Reading a minibinder's interface with a Roadblock/LAMTOR2 protein

The target is a Roadblock/LAMTOR2 domain-containing protein from Thermocladium, possibly just one domain of it: MNFDEAINGLNTMLGRIIDENKEYLSGLLLLSRDGSLLAYRTNGPVLGDRSDAEVALPASKLMECINKFIESSRIGSFRSMVMETPELIIVINSTSNGSIMALMPPSVPTGVAYMVIDRYMQQLDQAMADIERSERDITIEEIGRPGEGSESLAPDDFDYIILYLRERLKAVAKG

The starting binder is a 75-residue miniprotein: MFKNIERLRKVFLEVLEELEGEAYEEVYKEEKDFINYLLIKVMNENLTKEQFKKLFEKEVKKVAKEVEKIIKKYK

Modelled complex:
Amino acid sequence: MNFDEAINGLNTMLGRIIDENKEYLSGLLLLSRDGSLLAYRTNGPVLGDRSDAEVALPASKLMECINKFIESSRIGSFRSMVMETPELIIVINSTSNGSIMALMPPSVPTGVAYMVIDRYMQQLDQAMADIERSERDITIEEIGRPGEGSESLAPDDFDYIILYLRERLKAVAKG
Amino acid sequence: MFKNIERLRKVFLEVLEELEGEAYEEVYKEEKDFINYLLIKVMNENLTKEQFKKLFEKEVKKVAKEVEKIIKKYK
């Protein structure tokens, strides 16, 4: 299973989980251990007319702050947190391979919120592990370089710009 | 689409290995914002391959300039 297939599979899984729990789940976000967004899905607009991307974009920054606080305070490892606002309840659970952030209507009781996430935690954590495993096979150059046979007459559409970035930033970083 | 975003992340890992202190932290923050932005655009919008390529080129060129400024600031 290649990286794109693993990511698309995870997003399909999130859609199914939300469909099964429409009463309780407005959205799900999954973040890797380094805070990168792996997948997200919402059940309609989370904040009225606002873009769902505007909720997902800050999630990585929030996790960075949480992890830095836990680390600097030396109070163990992050396990879970609940944030309540008039518009949303946000439940965050740490797993071995990242974090699961669930967005829920403010009417959902906290115990129910934890139970819904707990039901899927192992499945979601395994999917995140599979993505991490498939990510190890991706390289900057050799994945984007076609075989050296006759069919490799032009650069990949993306190789040019990826290698541009690499060359430019490495020169500056070393200088 | 996701594969090429991961390739960008790996470029940043190489760059970050050459940095320390405040330069490292600022470049790390910039990389996260950049990568997450691309991921969210791909996940949230039904981009064609051509639309994604155009976005990808534009954003890569933009982040290259911003990260270069950060690195030079601390040299």

The binder's first and third helices lie along a target helix bearing Phe158, Ile161, Ile162, Leu165 and Leu169, with Arg166 and Arg168 alongside. Its second helix crosses the target's strand residues Ser36 to Tyr40, near Ala53, while its N-terminus meets the target's Phe3 and Asp4. All structures and binding effects here come from computer prediction, not laboratory measurement. Each mutant changes the binder and is compared with the template, the best design up to that point.

Is Ile40→Val + Asn44→Ser expected to enhance affinity or reduce it? It is expected to enhance it. In the second helix, Ile40 touches the target's Leu37, Tyr40, Ala53 and Ala56; the smaller valine keeps Ala53 and picks up Leu57. Ser44 gives up asparagine's hydrogen bond to the target's Tyr40 and only grazes that residue. These mostly reduced contacts do not explain the gain, and neither mutation can be credited alone. Both enter the template.

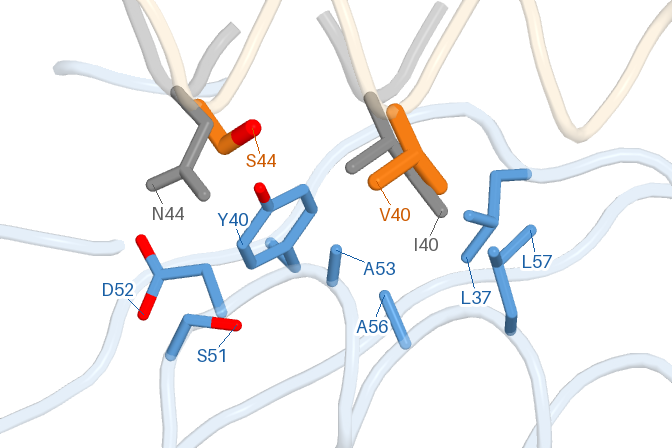
Ile40→Val + Asn44→Ser near the target's Tyr40, Ala53 and Leu57, with old side chains gray, new ones orange and target residues blue. Here and below, any dashes link polar atoms that lie close in one sampled model; some don't hold up in repeat predictions, and the text doesn't count them.

Does Phe2→Trp + Glu57→Tyr strengthen the binder's modelled hold? No, predicted binding gets weaker. Near the N-terminus, tryptophan still meets the target's Phe3 and Ile7, but loses phenylalanine's contact with Asp4 and the backbone hydrogen bond to it. In the third helix, Tyr57 stays against the target's Ile161 and adds a hydrogen bond to the Asp157 backbone. The bulkier ring may unsettle the N-terminus, though either mutation could be responsible. The template stands.

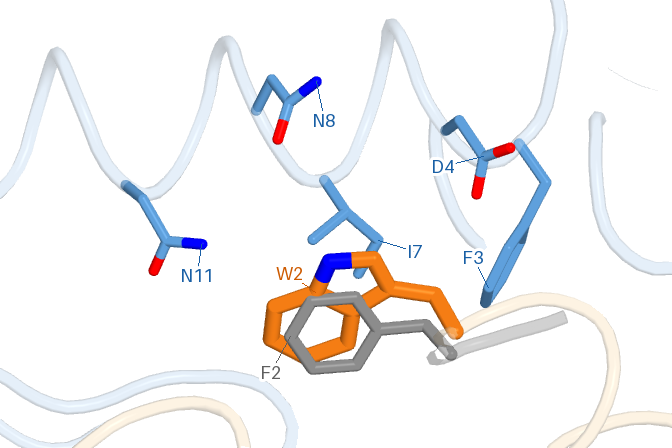
Phe2→Trp beside the target's Phe3, Asp4 and Ile7.

Is predicted binding lower or higher after Asn36→Phe + Phe56→Tyr? Much lower, and the model can no longer place the binder reliably. Asn36, in the second helix, hydrogen-bonds to the target's Leu37 backbone and Ser60, which phenylalanine's side chain cannot do. Phe56, in the third, rests against the target's Phe158, Ile161 and Ile162, an oily patch that may leave a tyrosine hydroxyl without a partner. We keep neither.

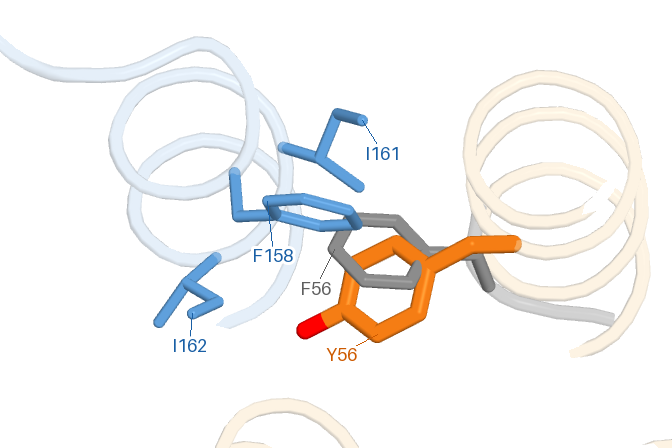
Phe56→Tyr with the target's Phe158, Ile161 and Ile162.

Would you call Arg9→Lys a gain or a loss for predicted binding? Seemingly a gain. This first-helix arginine forms salt bridges with the target's Asp34 and Glu135. Lysine keeps both and adds a hydrogen bond to Ser36, while the binder's Asn36 gains one to the target's Gly35 backbone. The smaller charged tip probably fits better among these polar groups. Lys9 joins the template.

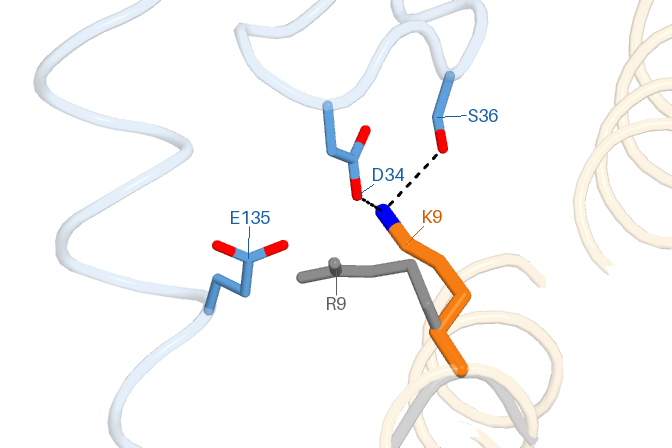
Arg9→Lys among the target's Asp34, Ser36 and Glu135.

How would you rate Leu8→Phe + Lys75→Phe? Most likely very harmful, with no dependable complex predicted. Leu8, in the first helix, touches the target's Ile162, where a rigid ring may be too bulky. The terminal Lys75 hydrogen-bonds to the target's Val172 backbone and lies against Gly175, and phenylalanine has no side-chain donor to offer there. We cannot separate the two effects, and both mutations are dropped.

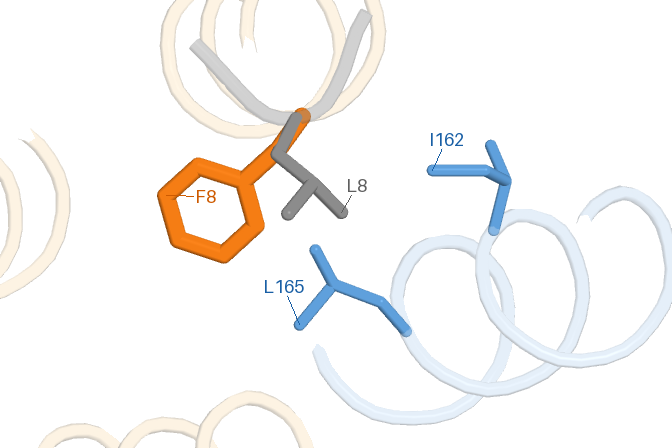
Leu8→Phe near the target's Ile162 and Leu165.

Should we expect Asn36→Leu + Glu68→Asp to raise or reduce affinity? We expect a sharp reduction, and the binder's placement becomes uncertain. Leucine is close to asparagine in size, but lacks the amide suited to bonding with the target's Gly35, Leu37 and Ser60. Glu68, in the third helix, forms a salt bridge with the target's Arg168 and touches Val172; aspartate keeps the charge with less reach. Position 36 may well need polarity, but neither mutant tests it alone. The template is unchanged.

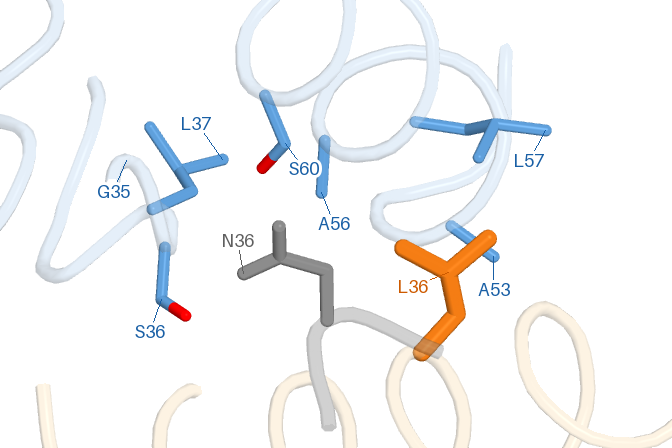
Asn36→Leu beside the target's Gly35, Leu37 and Ser60.

Does Lys10→Ile + Glu14→Asn tighten the predicted grip? No, the modelled grip loosens. Both sit in the first helix. Isoleucine touches the target's Ile138 and Ile140 but forfeits lysine's hydrogen bonds to the backbones of Glu135 and Ile138. Asn14, shorter and uncharged, loses the salt bridge to the target's Arg166 and finds no lasting partner. Nonpolar contact apparently does not repay these polar losses, and we set the mutant aside.

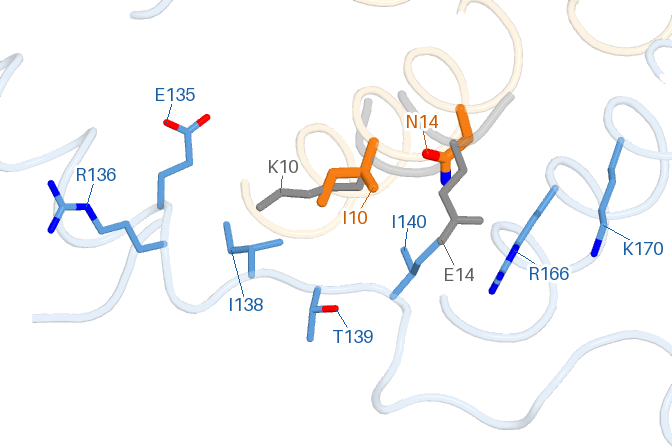
Lys10→Ile + Glu14→Asn with the target's Glu135, Ile138, Ile140 and Arg166.

After Val40→Ser, is computed binding lower or higher? Far lower. Valine touches the target's Ala53 and Leu57, whereas serine reaches only Ala53. Since this mutation comes alone, we can assign the loss to position 40. A small polar side chain probably covers this hydrophobic patch poorly. Valine stays.

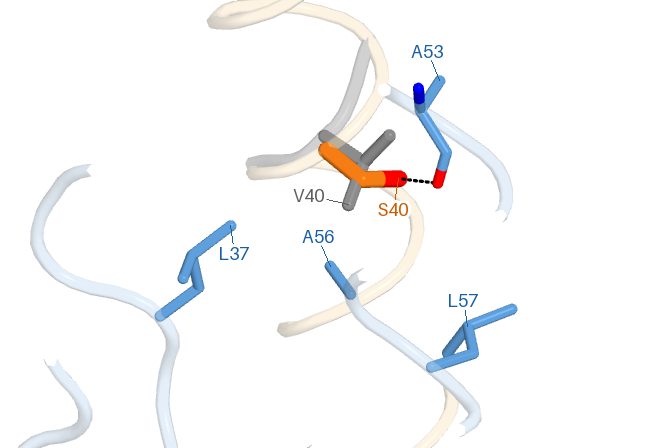
Val40→Ser facing the target's Ala53 and Leu57.

In your view, is Asn4→Leu + Asp33→Glu a predicted gain or loss? Seemingly a heavy loss, leaving no trustworthy binding geometry. Asn4, in the first helix, lies against the target's Phe158 and Ile162, which would seem to welcome leucine. Asp33, in the second, pairs with the target's Lys61, and glutamate preserves the charge while lengthening the arm. The old contacts offer no clear explanation, and neither mutation is kept.

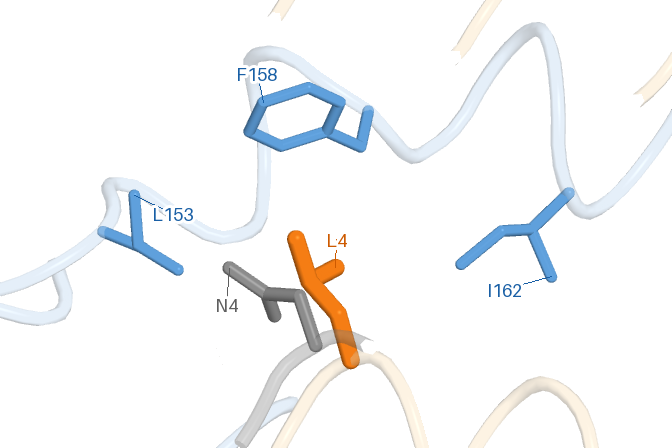
Asn4→Leu near the target's Leu153, Phe158 and Ile162.

What rating would you give Val11→Tyr + Lys75→Tyr? Strongly harmful, the model suggests. Val11, in the first helix, nestles among the target's Ile140, Leu165 and Arg166. Tyrosine loses Leu165, and the binder's nearby Arg7 and Leu8 also lose contacts, as though the ring were crowding the helix away. Tyr75 drops the hydrogen bond to the target's Val172 and only brushes Gly175. Either could account for the damage, and the template stands.

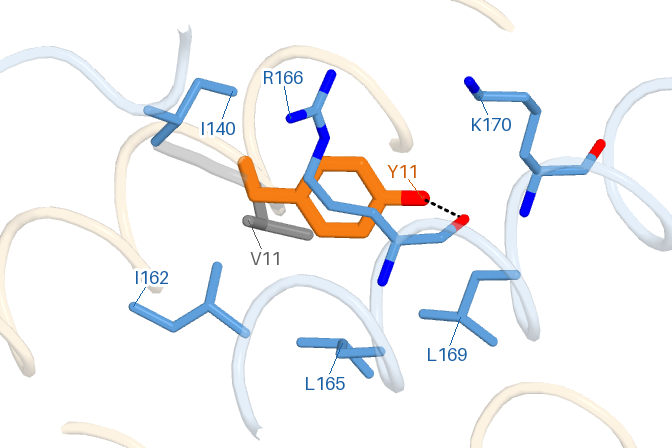
Val11→Tyr among the target's Ile140, Leu165 and Arg166.

Is Phe12→Tyr + Glu14→Ser expected to enhance or reduce affinity? It is expected to reduce it greatly, and no reliable arrangement emerges. Phe12, in the first helix, meets the target's Leu169, where an added hydroxyl may be costly to bury. Serine cannot replace Glu14's salt bridge to the target's Arg166. Both mutants that remove this charge fare worse, which is suggestive, although each carries another mutation. We keep the template.

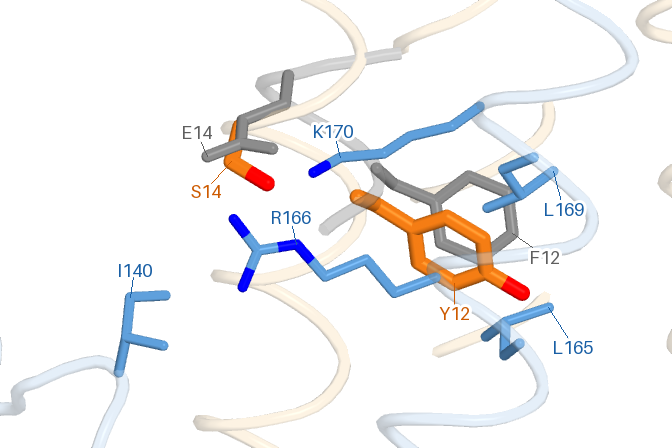
Phe12→Tyr + Glu14→Ser near the target's Ile140, Arg166 and Leu169.

Does Met43→Gln + Ser44→Asn strengthen modelled binding? No, predicted binding weakens severely, and the binder has no well-defined position. Met43, in the second helix, spans the target's strand from Leu37 to Tyr40, a largely nonpolar surface that may suit glutamine poorly. Ser44 bonds through its backbone to the target's Tyr40. Because the starting design accommodates Asn44, suspicion falls mainly on Gln43, without proof. Both are discarded.

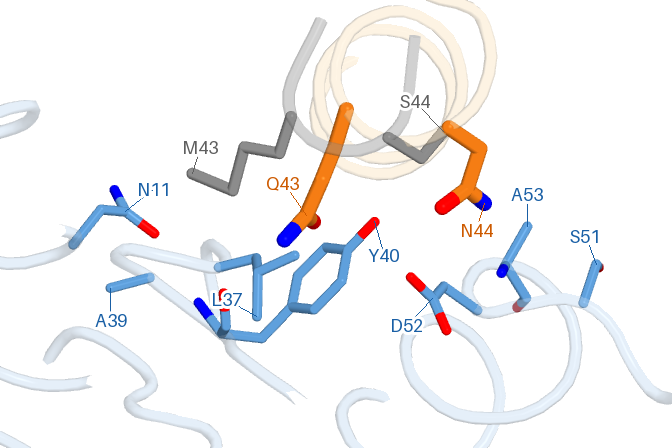
Met43→Gln + Ser44→Asn, laid onto the earlier design's pose, with the target's Leu37, Ala39 and Tyr40.

Is predicted binding lower or higher with Lys72→Leu? Neither; it is essentially the same. Late in the third helix, both side chains touch the target's Val172. Lysine's hydrocarbon stem presumably already supplies what leucine offers. The template retains lysine.

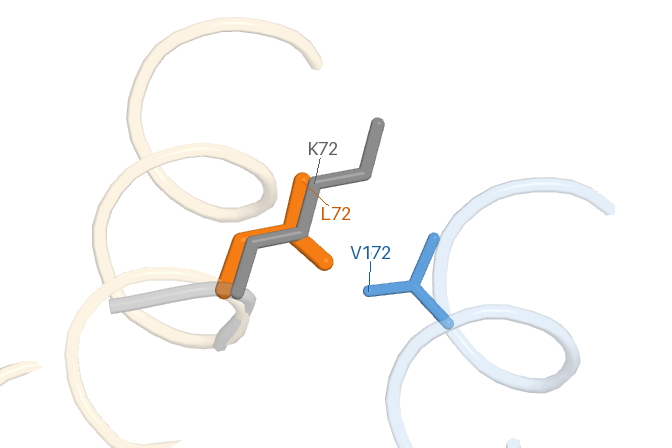
Lys72→Leu against the target's Val172.

Would you judge Leu19→Met + Ile35→Glu a computed gain or loss? Seemingly a wash. Leu19, in a loop, only skims the target's Ala173, and methionine makes no consistent contact. In the second helix, Glu35 turns a faint touch on the target's Ser36 into a hydrogen bond, while the binder's Glu18 loses contact with the target's Ala173 and Lys174. These peripheral changes may cancel or simply matter little. Neither is carried forward.

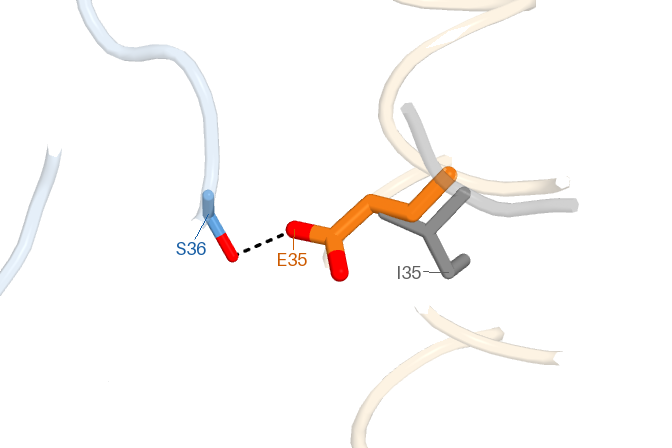
Ile35→Glu beside the target's Ser36.

How do you rate Val40→Trp + Lys75→Arg? Beneficial, most likely, by the model's account. Tryptophan keeps the target's Ala53 and Leu57 and also reaches its Tyr40, so this patch appears to have room for a large hydrophobic group. Arginine retains the hydrogen bond to the target's Val172 backbone and adds one to Gly175, as suits a side chain with several donors. The binder's Asn36 loses its bond to the target's Ser60. Credit belongs to the pair, and both enter the template.

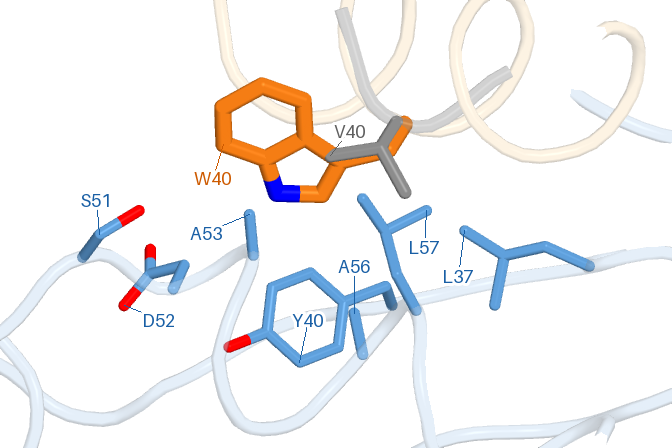
Val40→Trp among the target's Tyr40, Ala53 and Leu57.

The best design overall carries Arg9→Lys + Ile40→Trp + Asn44→Ser + Lys75→Arg. It is predicted to bind far better than the start, with a confidently modelled interface: MFKNIERLKKVFLEVLEELEGEAYEEVYKEEKDFINYLLWKVMSENLTKEQFKKLFEKEVKKVAKEVEKIIKKYR

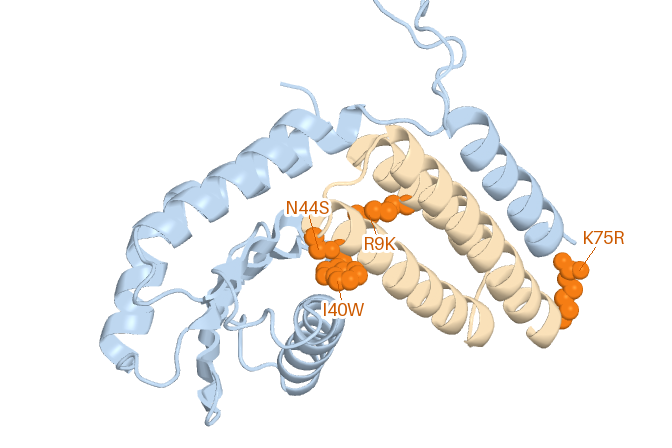
The final complex, with the target pale blue, the binder pale orange and side chains that differ from the start as orange spheres.

What, then, does this target want? The predictions favor a hydrophobic residue at binder position 40, valine or tryptophan rather than serine, over the target's Ala53 and Leu57. They favor lysine at position 9, beside the target's Asp34 and Ser36. These preferences have the support of single mutations, except for tryptophan, which arrives with a partner.

More tentatively, the predictions favor keeping the binder's Val11, Phe12 and Phe56 against the target's hydrophobic helix, and Met43 over its strand. Around these, they favor the binder's Asp33, Glu14 and Glu68 opposite the target's Lys61, Arg166 and Arg168, respectively, and hydrogen-bond donors at binder positions 10, 36 and 75 facing the target's backbone. They argue against trading those polar groups for greasy ones, shortening the glutamates, or putting larger rings and extra hydroxyls into the existing contacts along the hydrophobic helix.